# Nanobody mutations against a rhodanese domain-containing protein

The target is a eukaryotic rhodanese domain-containing protein, possibly represented here by just one domain.

Target sequence: MPPESKISAHLHSVRETIVRLDPKDAHRATQSSSSTFLIDTRPASFREKEGFIPGALIIERNVLEWRLDPTSPDSIDEARRSHFTPIVFCNEGYASTLAVQSLNSLGVKTATDLKGGFRGWKAAGLLVTISDQPKP

Starting nanobody (VHH, 119 residues): QVQLQESGGGLVQSGGSLRLSCAASRNIISFLNMGWYRQAPGNQRELVASIFDDGVTDYVDSVKGRFTISRDIAENTVYLQMNSLNPEDTAVYYCKGLRYTEDGIKAYWGKGTQVTVSS

The two are predicted to dock like this:
Amino acid sequence: MPPESKISAHLHSVRETIVRLDPKDAHRATQSSSSTFLIDTRPASFREKEGFIPGALIIERNVLEWRLDPTSPDSIDEARRSHFTPIVFCNEGYASTLAVQSLNSLGVKTATDLKGGFRGWKAAGLLVTISDQPKP
Amino acid sequence: QVQLQESGGGLVQSGGSLRLSCAASRNIISFLNMGWYRQAPGNQRELVASIFDDGVTDYVDSVKGRFTISRDIAENTVYLQMNSLNPEDTAVYYCKGLRYTEDGIKAYWGKGTQVTVSS
């Protein structure tokens, strides 16, 4: 079925030009390189409601480019490494596709996204931390 | 230049077996992951099986117990042994490899090999 909305068509087009990682591939990549990081771009409310991936860097979507562009004074230390490889994710893998496109246009050519997002990661049986635990 | 070449597809009767091969132009232990994907007409390409650089394997539920991924490092080849085939396994099967490069993680795909299971 062809997509009818312009945003759906755009997402399909962008995905032909970027690298997307299945959850188990992304997990393995973070274990194979100390310069490869999962980047949680979700609002805090999603982490509070659904949980988070342990070890992921938290950089919400609205500041992402400033934090990952190594020429920005606001960039994180990890982004200044020559082999920095961010794997960005949202909840279901739609917004992260656009985020990768944006990062690529800034010269962050190593950026990839997580296919299926946080929910895909959880559905693959990979470790998550659930923040809905009762607190004293 | 990384190249992946599949072979071993064909027509087989339901209940039969096939073995797919994927020959790589690079040492297969240099890949983070190699695996098999399949695409039936009208469907999205889906993961079937994968083997990581340390030899750990993973399978989609619908093929567990029937398919086995393996490798021969000396021959730079990854295999998919497919037993107890049924018509729903009919698809083009693609070899995929993931590698770190200076420009990040890159995916490489073969051209695909047709598997047709007749009832």
């Amino acid at each position: 079925m062809p997509p009818e909305s312009k945003i759906s068509a755009h997402l399909h087009s962008v995905r032909e030009t970027i690298v997307r990682l299945d959850p188990k591939d992304a997990h393995r990549a973070t274990q194979s390189s100390s310069s490869t990081f999962l980047i949680d771009t979700r609002p805090a409310s999603f982490r509070e409601k659904e949980g988070f991936i342990p070890g992921a860097l938290i950089i919400e979507r609205n500041v992402l480019e400033w934090r990952l562009d190594p020429t920005s004074p606001d960039s994180i230390d990890e982004a200044r490494r020559s082999h920095f490889t961010p794997i960005v994710f949202c909840n279901e893998g739609y917004a992260s596709t656009l985020a990768v496109q944006s990062l690529n246009s800034l010269g962050v050519k190593t950026a990839t996204d997580l296919k299926g997002g946080f929910r895909g990661w959880k559905a693959a049986g990979l470790l998550v931390t659930i923040s809905d635990q009762p607190k004293p | 230049q990384v190249q992946l070449q599949e072979s071993g597809g064909g027509l087989v009767q339901s209940g039969g077996s096939l073995r797919l091969s994927c020959a790589a132009s690079r040492n297969i232990i240099s890949f983070l992951n190699m695996g098999w994907y399949r695409q039936a007409p009208g469907n999205q390409r889906e993961l079937v099986a994968s083997i990581f650089d340390d030899g750990v394997t993973d399978y989609v539920d619908s093929v567990k117990g029937r398919f086995t991924i393996s490798r021969d490092i000396a021959e730079n080849t990854v295999y998919l042994q497919m037993n107890s085939l049924n018509p729903e396994d009919t698809a083009v099967y693609y070899c995929k490899g993931l590698r770190y490069t200076e420009d990040g993680i890159k995916a490489y795909w073969g051209k695909g090999t047709q598997v047709t299971v007749s009832s």

The target's site combines helical residues Lys24, Asp25, Arg28, Ala29 and Ser32, strand residues Val19, Leu21, Thr36 and Thr85, and loop residues Asp22, Ser33, Lys109 and Thr110. Numbering is sequential along each chain and follows no antibody scheme.

All structures, and all verdicts on whether binding gains, loses or holds, are computed rather than measured. Each candidate mutates the incumbent, the best nanobody so far, and is compared with it.

## G104I

Gly104 in CDR3 only grazes target Thr110. With isoleucine there, predicted binding is greatly reduced. No reliable pose emerges, perhaps because the loop cannot accommodate a branched side chain.

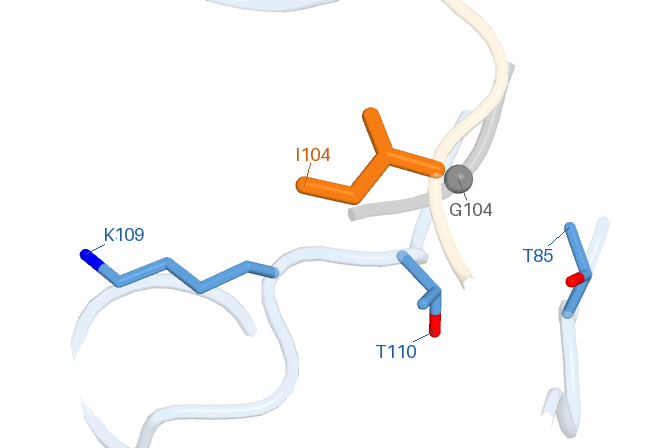
G104I near target Thr85, Lys109 and Thr110, with the old residue gray, the new one orange and target residues blue. The close-ups each come from a single predicted structure, whose polar contacts are dashed; the text goes by what most predictions agree on, which may be fewer bonds.

## L32M and I105A

Leu32 in CDR1 rests on target Arg28 and Ala29, and Ile105 in CDR3 on target Leu21 and Thr85. Predicted affinity falls with the pair. Met32 finds no stable contact, and Ala105 merely brushes target Val19, Leu21 and Thr112. Lost packing at either position could be responsible.

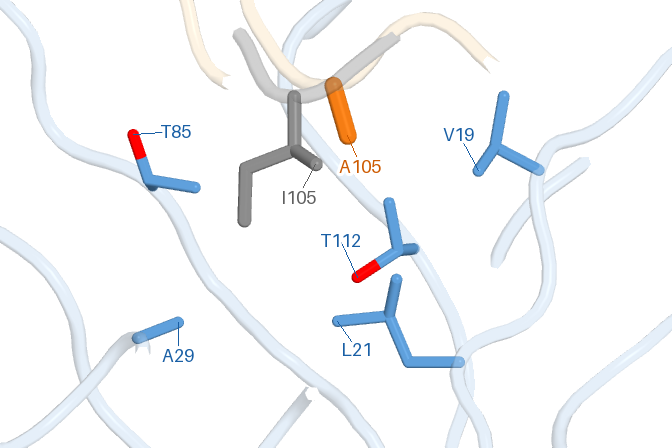
I105A with target Val19, Leu21, Ala29, Thr85 and Thr112.

## D58T

Asp58 in CDR2 lies against target Lys24 and forms a salt bridge with it. Threonine leaves predicted binding essentially unchanged, and the incumbent stays. Thr58 hardly reaches the lysine, suggesting that the bridge contributes little, as is common for exposed ion pairs.

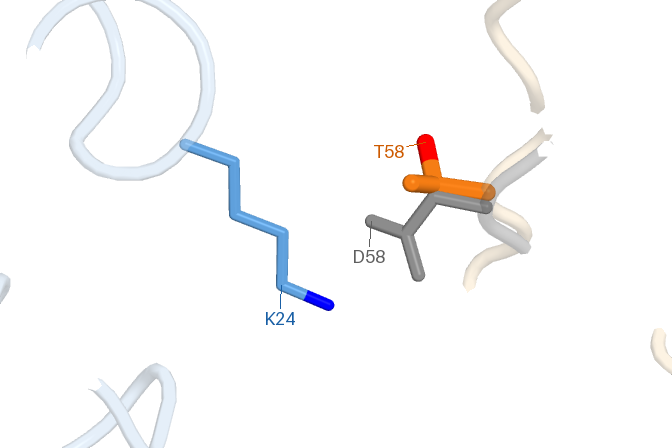
D58T with target Lys24.

## L32R

Arginine replaces the leucine that covers target Arg28 and Ala29. Predicted affinity falls steeply, and the nanobody cannot be placed with confidence. A positive charge beside the target's own arginine is a likely cause.

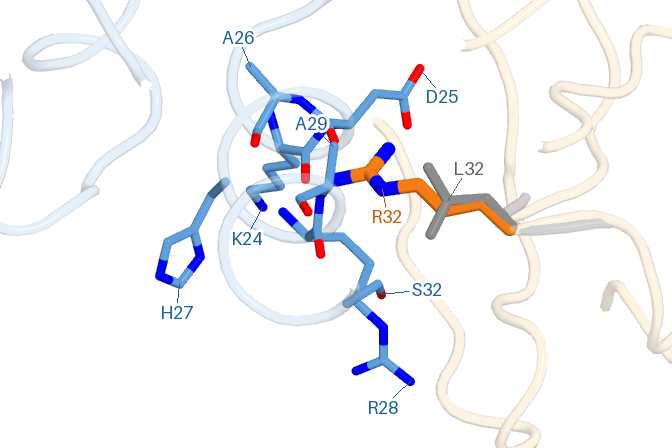
L32R laid onto the incumbent's pose, near target Asp25, Arg28 and Ala29.

## Y100K

Tyr100 in CDR3 contacts target Ser33 and hydrogen-bonds to the target's Ala29 backbone and Thr36. Lysine brings a large drop in predicted binding and no dependable pose. A flexible, charged chain is probably a poor substitute for a ring in this uncharged patch.

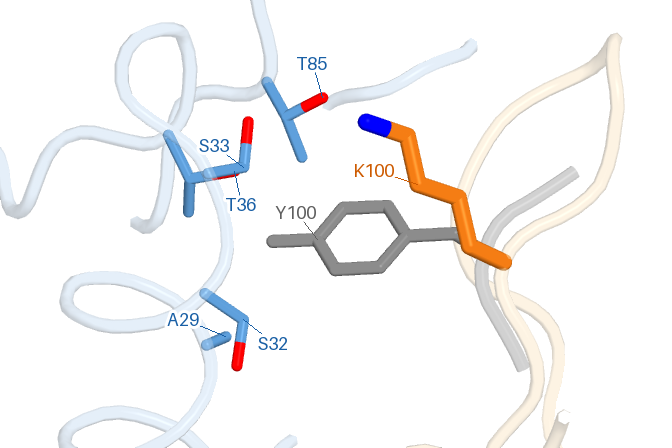
Y100K laid onto the incumbent's pose, near target Ala29, Ser33 and Thr36.

## G104H

Histidine replaces the glycine at the edge of target Thr110. Predicted binding is much reduced, with no convincing pose. A polar ring fares as isoleucine does, which points to bulk or backbone geometry as the problem.

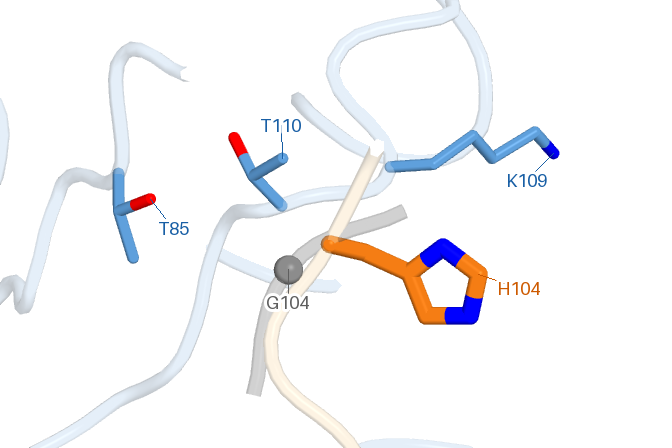
G104H with target Thr85, Lys109 and Thr110.

## Y100F

This mutation removes the hydroxyl from the tyrosine that hydrogen-bonds to target Ala29 and Thr36. Predicted binding is improved, and the candidate becomes the incumbent. Phe100 loses both bonds but sits against target Ala29, Ser32 and Ser33. Those bonds may not have repaid the cost of stripping water from the hydroxyl.

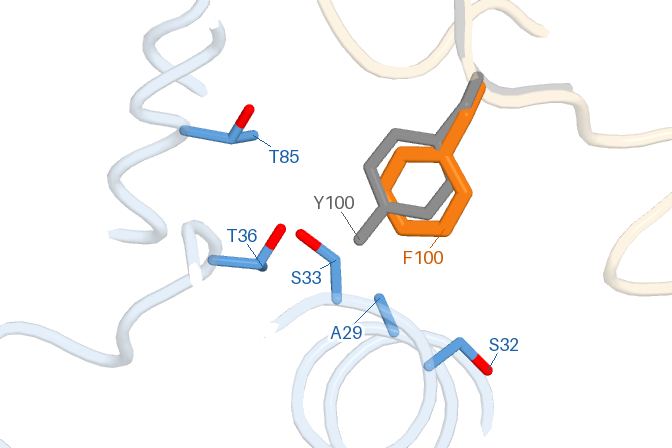
Y100F with target Ala29, Ser32, Ser33 and Thr36.

## G104P

In the incumbent, Gly104 lightly touches target Thr85 and Thr110. Proline makes predicted affinity fall sharply and leaves the pose uncertain. Since isoleucine, histidine and proline all do this, the loop may need glycine's small size or its unusual backbone freedom.

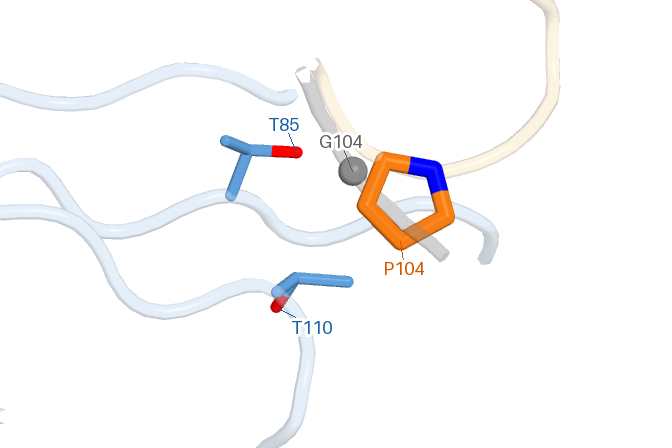
G104P with target Thr85 and Thr110.

## L32F and D54N

Leu32 lies on target Arg28 and Ala29, while Asp54 in CDR2 forms a salt bridge with that same arginine. Predicted affinity rises, and both mutations are carried forward. Phe32 keeps leucine's partners, and Asn54 nestles against target Arg28 without a bridge. An aromatic face can suit arginine, and the nanobody's Asp53 may supply enough negative charge, but neither mutation can be credited alone.

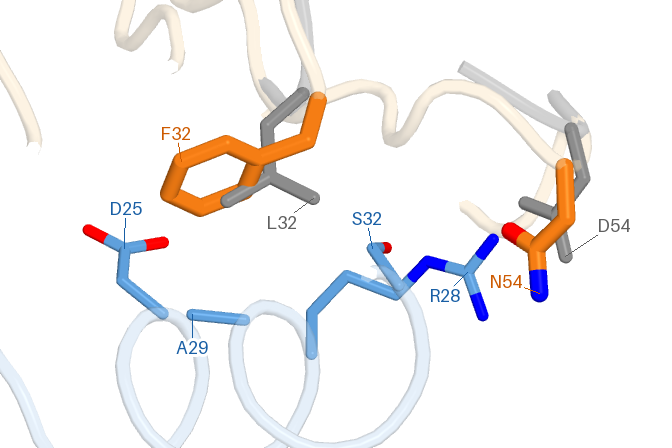
L32F and D54N with target Asp25, Arg28, Ala29 and Ser32.

## F52L

Phe52 in CDR2 leans on target Lys24 and Arg28. With leucine, predicted binding is reduced. Leu52 only skims target Lys24 and Asp25, and the nanobody's Phe32 loses its hold on the helix. The broad ring probably covers the long basic side chains better and steadies neighboring contacts.

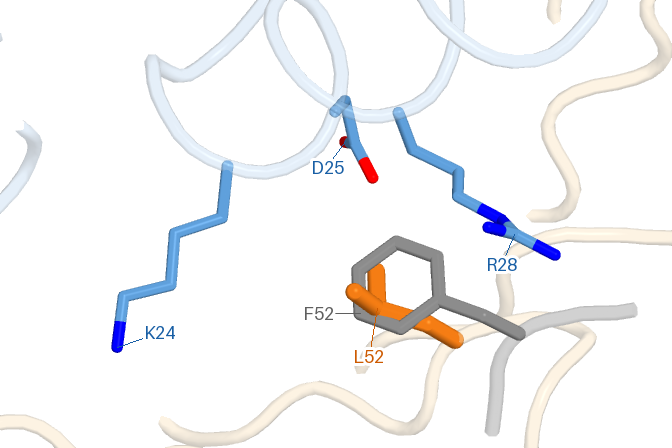
F52L with target Lys24, Asp25 and Arg28.

## F100Y

The hydroxyl returns to the ring that contacts target Ala29, Ser32 and Ser33. Predicted affinity falls a long way. Tyr100 regains its hydrogen bonds to target Ala29 and Thr36 but loses contact with target Ser32. Phenylalanine is thus preferred in both backgrounds, plausibly because the ring settles better without a hydroxyl to satisfy.

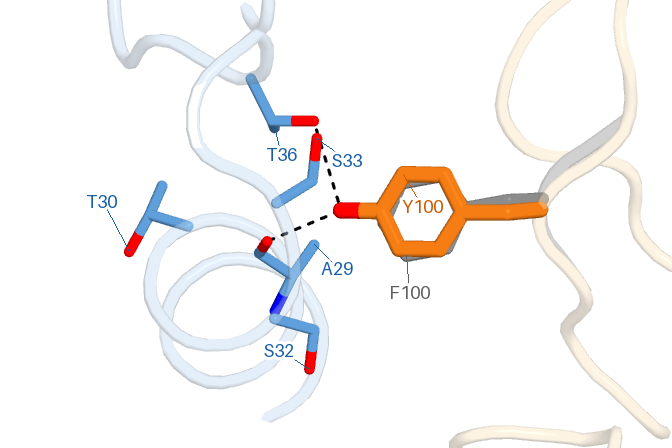
F100Y with target Ala29, Ser32, Ser33 and Thr36.

## N33D

Asn33 in CDR1 hydrogen-bonds to target Asp25. Aspartate leaves predicted binding strongly reduced. Asp33 gains a salt bridge to target Arg28 but sits close to the negative Asp25, and the nanobody's Phe32 and Asn54 lose their packing. Repulsion likely outweighs the new bridge.

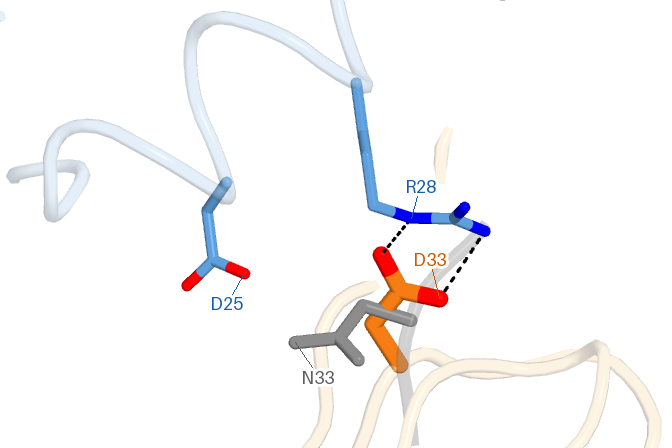
N33D with target Asp25 and Arg28.

## F32Q and I105W

Phe32 covers target Arg28 and Ala29, and Ile105 meets target Leu21 and Thr85. Together the mutations cause a steep fall in predicted affinity, and no trustworthy pose remains. Glutamine gives up a nonpolar face and tryptophan may be too large, but their effects cannot be separated.

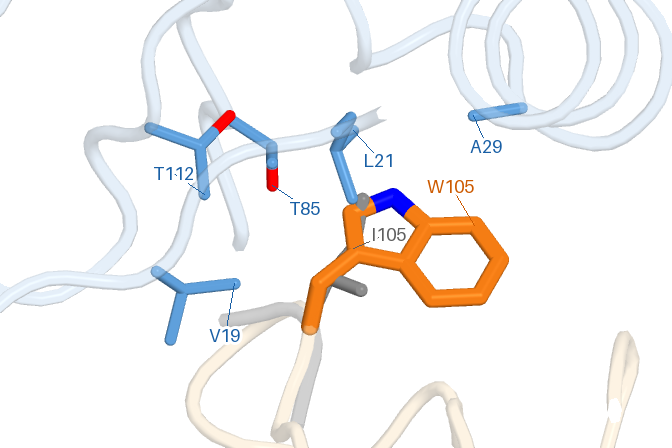
I105W with target Val19, Leu21, Ala29, Thr85 and Thr112.

## I105P

Proline replaces the isoleucine resting on target Leu21 and Thr85. Predicted binding is greatly reduced. Pro105 contacts target Val19, Thr110 and Thr112 instead, while the nanobody's Phe100 leaves target Ser32 and Ser33 for Leu21. The rigid backbone seems to reshape CDR3, displacing both residues.

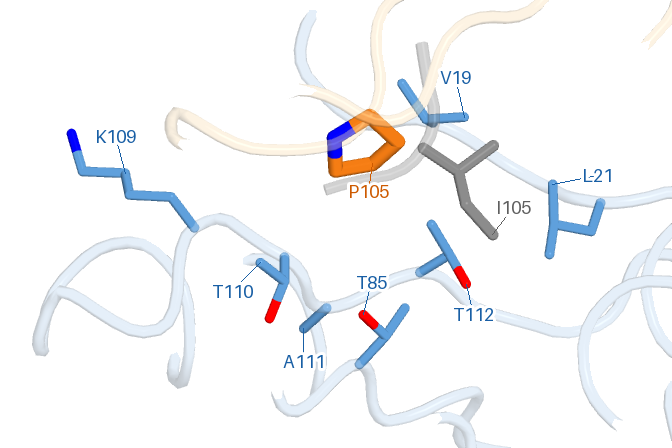
I105P with target Val19, Leu21, Thr85, Thr110 and Thr112.

## N33M

Methionine replaces the asparagine that hydrogen-bonds to target Asp25. Predicted affinity rises, making this candidate the incumbent. Met33 lies against the aspartate without a hydrogen bond. A neutral, pliable chain may fill the space better while avoiding a charge clash, though the contacts alone do not explain the gain.

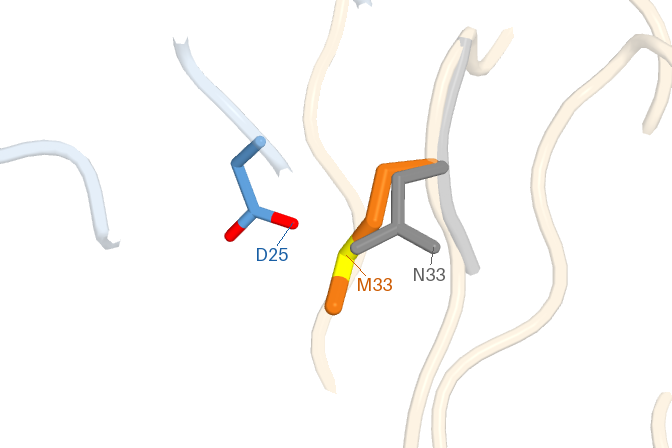
N33M with target Asp25.

## F32H and M33H

Phe32 sits on target Arg28 and Ala29, and Met33 on target Asp25. With histidine at both positions, predicted binding is much reduced. His32 barely reaches target Ser32, while His33 both contacts and hydrogen-bonds to target Asp25. The lost phenylalanine packing is a plausible cause, but either mutation could contribute.

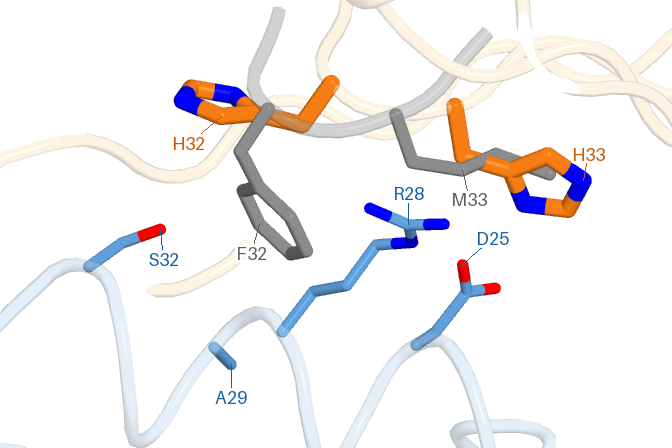
F32H and M33H with target Asp25, Arg28, Ala29 and Ser32.

## Final design

The best design carries L32F, N33M, D54N and Y100F. Its predicted binding is greatly improved over the start, and its interface is modelled with confidence.

Final sequence: QVQLQESGGGLVQSGGSLRLSCAASRNIISFFMMGWYRQAPGNQRELVASIFDNGVTDYVDSVKGRFTISRDIAENTVYLQMNSLNPEDTAVYYCKGLRFTEDGIKAYWGKGTQVTVSS

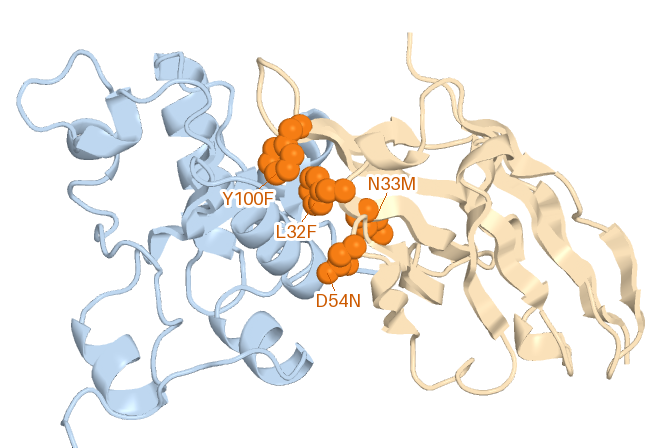
The final complex, with the target pale blue, the nanobody pale orange and side chains that differ from the start as orange spheres.

## What this target wants

The predictions favor nonpolar packing along the target's helix, even where it is charged. That means phenylalanine at nanobody position 52 over target Lys24 and Arg28, phenylalanine at 100 over target Ala29, Ser32 and Ser33, and methionine at 33 against target Asp25. Phe32 and Asn54, beside target Arg28, are favored as a pair. In CDR3, the predictions favor keeping Gly104, along with Ile105 against target Leu21 and Thr85.

The nanobody's Asp53 bridges to target Arg28, its framework Tyr37 hydrogen-bonds to target Asp22, and its Leu98 rests on target Leu21 and Asp25. These contacts persist, but their importance is untested. The salt bridge from nanobody Asp58 appears dispensable.

The predictions disfavor arginine at nanobody position 32, aspartate at 33, leucine at 52, lysine or tyrosine at 100, bulk at 104, and proline at 104 or 105. Here, an added hydrogen bond or salt bridge is a poor guide to predicted affinity, especially when it costs packing.